Tuning a nanobody against a DUF4160 domain

A lysine sits in a helical stretch of a DUF4160 domain-containing protein, flanked by other basic residues and faced by a nanobody aspartate. That protein is our target, and the site also takes in nearby strands and loops. We have no binding measurements: every structure and effect here comes from computational prediction.

Target: MPNYFTFLGLKLYFWSNEGNEPIHVHVAHGKPSLSSTKFWILSDGSCQQANNKGELSRKEIKLVTKFIVKNYDEICETWKDFYNLKEITFYK

Starting nanobody: DVQLQASGGGSVQAGGSLRLSCVASQNIVSDYIMGWYRQVPGSQRERVALIIDDVIRMAGSVEGRFTISRDNAKNSIYLQMNNLKPEDSAVYYCRAYLDDDYWGQGTQVTVSS

Co-folded model of the target and the binder:
């Protein structure tokens, strides 16, 4: 089962060691790296950019945001499945 | 600088309808996550509805009764509220956000039994 989503040349993924954190995704142009952009997945069905270390353009940020909102339920279920969790902690 | 102006609130009896409007001062409605939130004094604001492009997310408590929509030409979003209940009484706020975040001033909705 994939631990990431691919969208328009971007990869959205989870790190294997972050299951005790509030739900979030990392976004990068290529393979996962420490230089990725982070988005918190929020309890209200939206997301919030935590940083832009992956240097996404504003257009890319908009595309990622639309993708996250559109696929919110799948992202949440994938997070729970990936970390074997019963419930999600949200940043806010 | 973006300003959001919410309007359309008022008092209605239970079972009634209201339509809220939110007009943005700049052409952002097509590009931002737009939403309606509500707040009862002493509580946190809660999400009622979100819209971005053709994607809509509704709070479970209002699903089937409320509808969010937008008109990009008027730079506006709307909340059609049908079959209103006393628990829907709140100040309703519109919000526009992406990497920046804007809130309207709010409009009061009061539903009496």
């Amino acid at each position: 089962m994939p631990n990431y989503f691919t969208f328009l040349g971007l990869k959205l993924y989870f790190w294997s060691n972050e299951g005790n954190e509030p739900i979030h995704v990392h976004v990068a142009h290529g393979k996962p790296s420490l230089s990725s952009t982070k988005f918190w997945i929020l309890s209200d069905g939206s997301c919030q950019q935590a940083n832009n270390k992956g240097e996404l353009s504003r257009k890319e940020i908009k595309l990622v945001t639309k993708f996250i909102v559109k696929n919110y339920d799948e992202i949440c279920e994938t997070w729970k499945d990936f970390y074997n969790l019963k419930e999600i902690t949200f940043y806010k | 600088d973006v300003q959001l102006q919410a309007s359309g609130g008022g008092s209605v009896q239970a079972g009634g309808s209201l339509r809220l409007s939110c007009v943005a001062s700049q052409n952002i409605v097509s590009d931002y996550i737009m939403g309606w939130y509500r707040q009862v004094p002493g509580s946190q604001r809660e999400r009622v509805a979100l819209i971005i492009d053709d994607v809509i997310r509704m709070a479970g408590s209002v699903e089937g009764r409320f509808t969010i929509s937008r008109d990009n030409a008027k730079n506006s979003i709307y909340l059609q509220m049908n079959n209103l209940k006393p628990e829907d009484s709140a100040v309703y706020y519109c919000r526009a956000y992406l990497d920046d975040d804007y809130w309207g001033q709010g409009t009061q909705v009061t539903v009496s039994s």

Numbering runs sequentially along each chain, not by an antibody scheme. The lysine is target K66. Every mutation is in the nanobody and is made on the template, the best design so far.

Problem: D53 in CDR2 packs against target K66 and forms a salt bridge with it. Is D53S expected to increase affinity?

Solution: No, a decrease is expected. The model cannot place this mutant with confidence, probably because serine has no charge to offer the lysine.

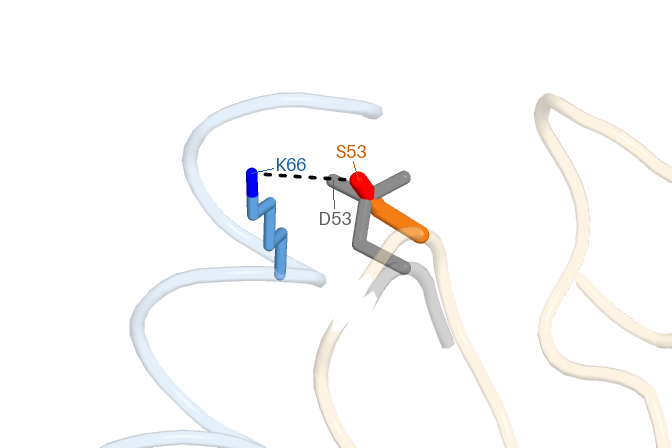
D53S near target K66, with the old side chain in gray, the new one in orange and target residues in blue. The close-ups each come from a single predicted structure, whose polar contacts are dashed; the discussion ignores those that don't recur across predictions.

Problem: L98 in CDR3 rests against target K62 and T65. Can I order L98R without worrying about losing binding?

Solution: Yes, predicted binding improves. R98 makes a backbone-to-backbone hydrogen bond with target Q49, and nanobody D99 gains a backbone hydrogen bond to target Q48. This new hold on the strand may outweigh the costs: R98 nears the like-charged target R58, and nanobody D31 and D99 lose their salt bridges. L98R joins the template.

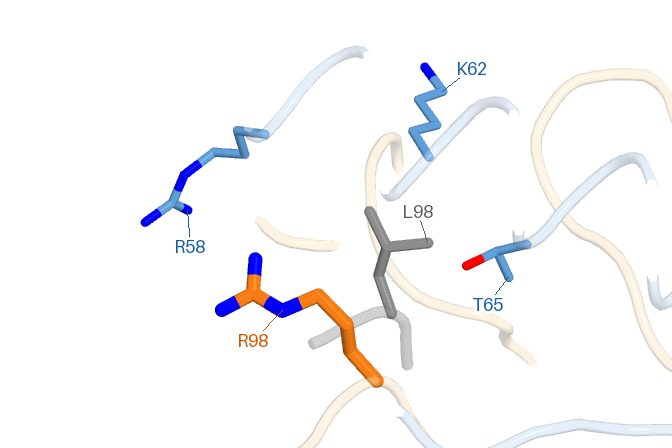
L98R with target R58, K62 and T65.

Problem: In CDR1, S30 has a backbone hydrogen bond to target K62, while I33 contacts target S46, C47, T65 and V69. Is S30E with I33L a downgrade?

Solution: No, it is a predicted upgrade. E30 keeps the hydrogen bond and L33 sits on T65 and V69. Nanobody D31 and D53 gain salt bridges to K62, and nanobody Y97 bonds to the backbone of target Q49. Better charge pairing may explain the gain, though neither mutation can be credited alone. Both are carried forward.

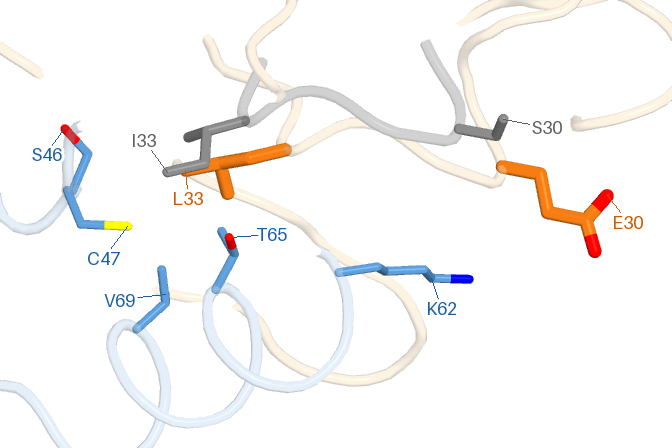
S30E and I33L with target S46, C47, K62, T65 and V69.

Problem: R57 in CDR2 lies against target Y72 and forms a salt bridge with target D73. How would R57Y change the interaction?

Solution: It is predicted to weaken it greatly, and no reliable complex emerges. Tyrosine could in principle pack on Y72, but it lacks the positive charge that D73 seems to want.

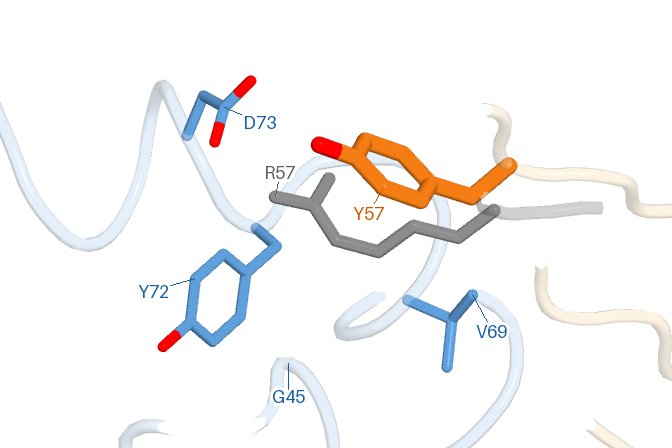
R57Y with target V69, Y72 and D73.

Problem: D31 in CDR1 forms a salt bridge with target K62. Is complex formation favored or disfavored by D31I?

Solution: Strongly disfavored, in the prediction. The nanobody docks differently, and I31 finds no lasting contact. The aspartate probably helps orient CDR1 on the basic helix.

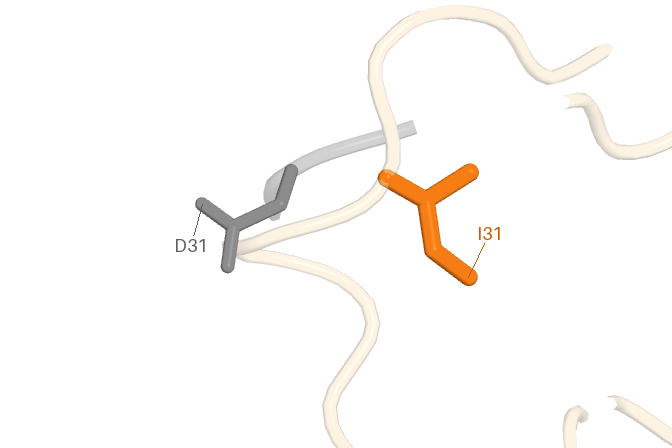
D31I, with the template overlaid on the mutant's pose.

Problem: R98 in CDR3 now packs against target R58 despite their like charges. Is R98P expected to increase affinity?

Solution: No, a decrease is expected. P98 only grazes target Q48. Nanobody Y97 loses its bond to the target Q49 backbone, and nanobody D53 its salt bridge to target K62. Proline is rigid and has no backbone NH, so it may fit poorly beside the strand.

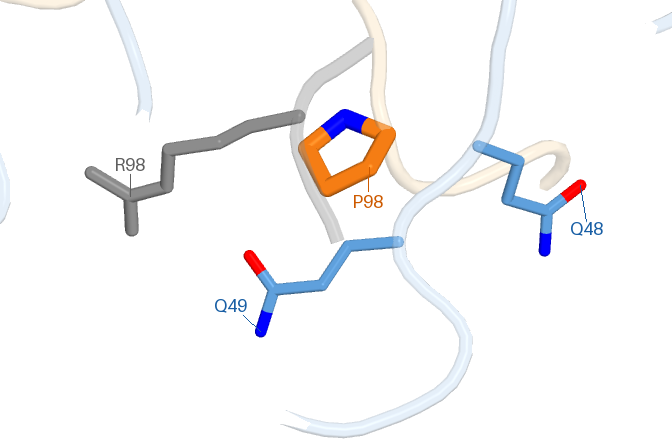
R98P with target Q48 and Q49, the template overlaid on the mutant's pose.

Problem: D54 in CDR2 also forms a salt bridge with target K66. Can I order D54Q without worrying about losing binding?

Solution: No, predicted binding drops. Q54 merely brushes K66, which suggests that a neutral amide is a poor substitute for the acid.

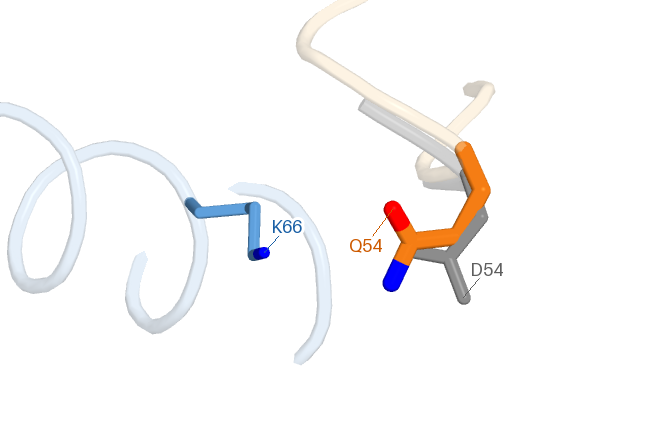
D54Q with target K66.

Problem: L33 in CDR1 sits on target T65 and V69. Should L33E be considered a downgrade?

Solution: Yes, a large predicted downgrade, with no dependable docking. Both isoleucine and leucine fit this largely nonpolar patch, whereas glutamate would likely bury a charge without a partner.

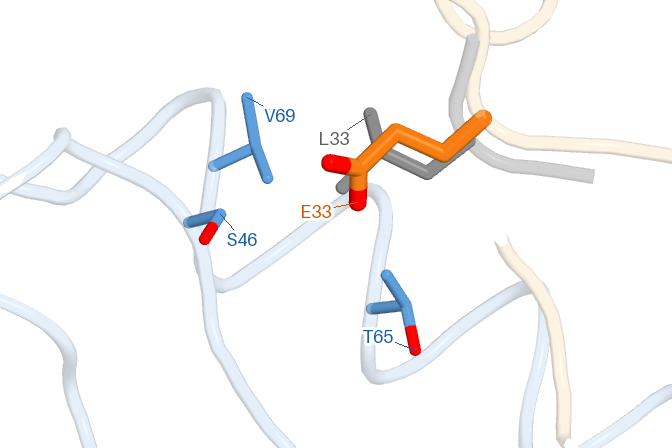
L33E with target S46, T65 and V69.

Problem: D53 in CDR2 now forms salt bridges with target K62 and K66, and still packs on K66. How would D53K change the interaction?

Solution: It would weaken it sharply, according to the model, which settles on no clear arrangement. Reversing the charge presumably turns attraction to the lysines into repulsion.

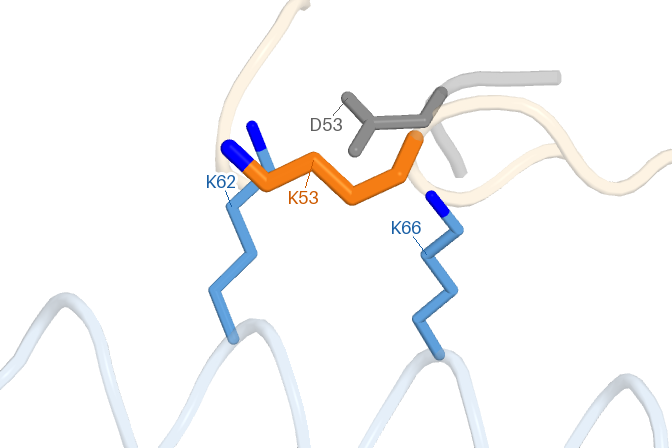
D53K with target K62 and K66, the mutant overlaid on the template's pose.

Problem: In CDR2, L50 covers target G45 and S46, while R57 engages target Y72 and D73. Is complex formation favored or disfavored by L50I with R57G?

Solution: Heavily disfavored, as modelled. I50 now contacts target V69, G57 hardly reaches that valine, and nanobody L33 comes off target T65 and V69. Losing the D73 salt bridge is a plausible cause, but the two mutations' effects cannot be separated.

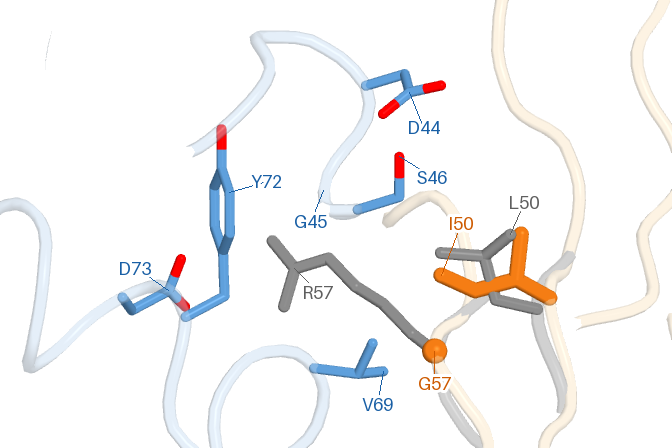
L50I and R57G with target G45, S46, V69, Y72 and D73.

Problem: D53 in CDR2 pairs with target K62 and K66. Is D53N expected to increase affinity?

Solution: No, a large decrease is expected, and the docking becomes uncertain. Asparagine has nearly the shape of aspartate but is neutral, so charge looks like the essential property here.

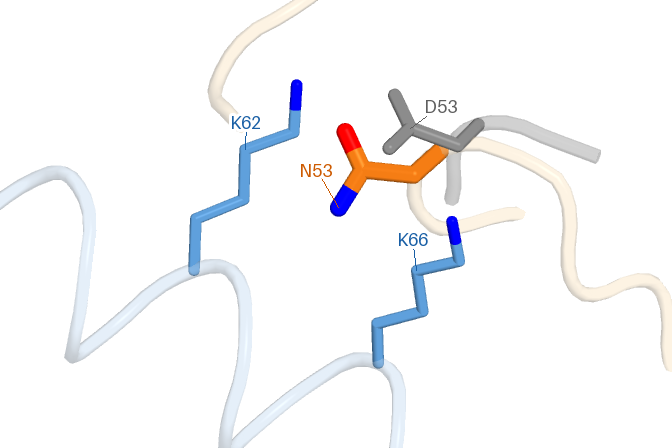
D53N with target K62 and K66, the mutant overlaid on the template's pose.

Problem: While D53 holds those target lysines, Y97 in CDR3 lies on target C47 and Q48 and hydrogen-bonds to the Q49 backbone. Can I order D53P with Y97F without worrying about losing binding?

Solution: No, predicted binding falls steeply, leaving no trustworthy model of the complex. Removing the D53 charge could be enough to explain this, so we learn little about phenylalanine at 97.

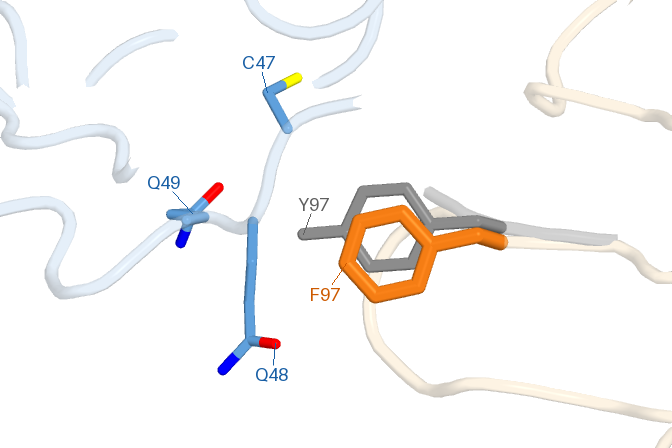
Y97F with target C47, Q48 and Q49, the mutant overlaid on the template's pose.

Problem: R57 in CDR2 packs on target Y72 and pairs with target D73. Should R57W be considered a downgrade?

Solution: Yes, a severe one in the prediction, with no convincing placement. As with tyrosine, an aromatic ring apparently cannot make up for the lost salt bridge.

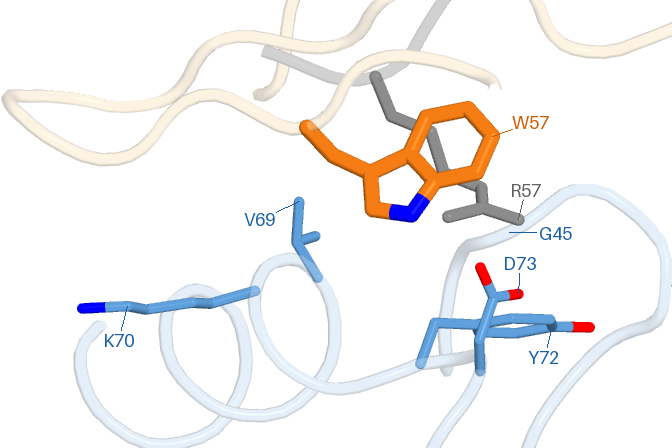
R57W with target V69, K70, Y72 and D73.

Problem: In CDR2, I52 rests on target T65 and K66, and D54 pairs with K66. How would I52D with D54E change the interaction?

Solution: It is predicted to weaken it substantially, and the model finds no firm way to dock the mutant. D54E keeps its charge, so an acid in place of the nonpolar I52 is the likelier cause, though the longer glutamate may contribute.

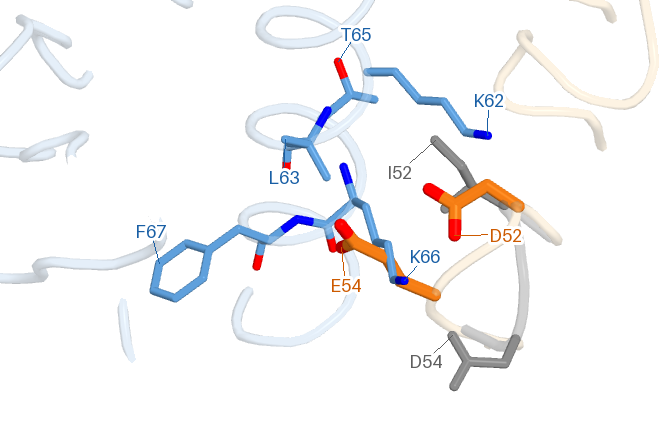
I52D and D54E with target K62, T65 and K66, the mutant overlaid on the template's pose.

Problem: Y97 in CDR3 contacts target C47 and Q48 and bonds to the Q49 backbone. Is complex formation favored or disfavored by Y97I?

Solution: Favored, the model predicts. I97 keeps only the packing on Q48, but nanobody D31 gains a salt bridge to target R58, and nanobody I52 reaches target K62. Nanobody R98 also stops pressing on R58. The smaller side chain may let the loops settle more comfortably against the helix. Y97I joins the template.

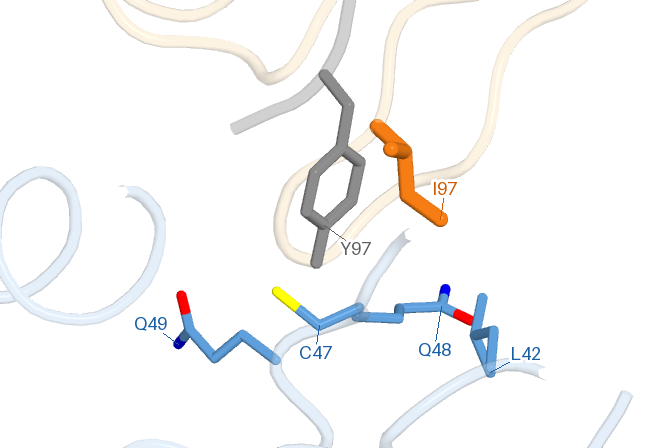
Y97I with target L42, C47, Q48 and Q49.

Problem: I52 in CDR2 now packs against target K62, T65 and K66. Is I52R expected to increase affinity?

Solution: No, a large decrease is expected, and the nanobody's position is left unresolved. Arginine likely disrupts the nonpolar packing while crowding a positive charge beside the lysines.

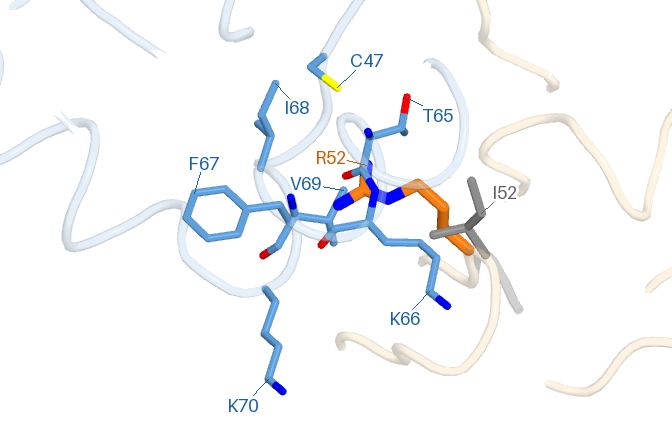
I52R with target T65, K66 and V69, the mutant overlaid on the template's pose.

The best design overall carries S30E, I33L, Y97I and L98R. Its predicted binding is far better than that of the starting nanobody, and its interface is modelled with confidence.

Final nanobody: DVQLQASGGGSVQAGGSLRLSCVASQNIVEDYLMGWYRQVPGSQRERVALIIDDVIRMAGSVEGRFTISRDNAKNSIYLQMNNLKPEDSAVYYCRAIRDDDYWGQGTQVTVSS

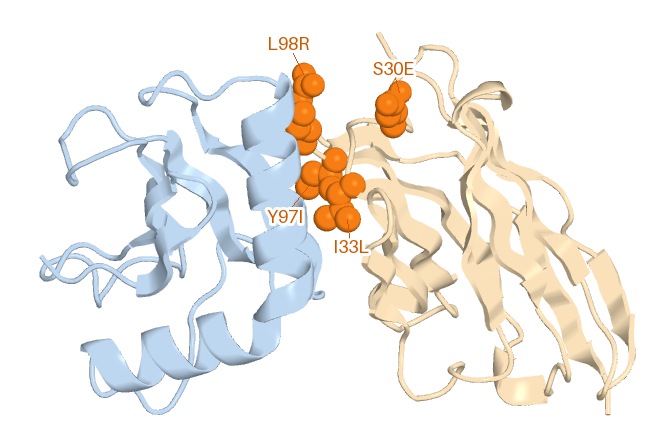
The final complex, with the target in pale blue, the nanobody in pale orange and side chains that differ from the start as orange spheres.

What does this target want? The predictions favor acids along its basic helix: nanobody D31 facing target R58 and K62, D53 facing K62 and K66, and D54 facing K66. Alongside them, they favor aliphatic side chains at nanobody 33 and 52, covering target T65, V69 and the lysine stems. Farther along, the charge preference flips, with nanobody R57 meeting target D73.

At the target strand, the predictions favor isoleucine over tyrosine at nanobody 97, and arginine over leucine or proline at 98, whose backbone pairs with target Q49. Nanobody Y37, R47 and R95 hold target D44 in both the starting and final models, though none is tested by mutation.

The changes to avoid, on these predictions, are neutralizing the acids at nanobody 31, 53 or 54, reversing the charge at 53, putting a charge at 33 or 52, trading away R57, and placing proline at 98.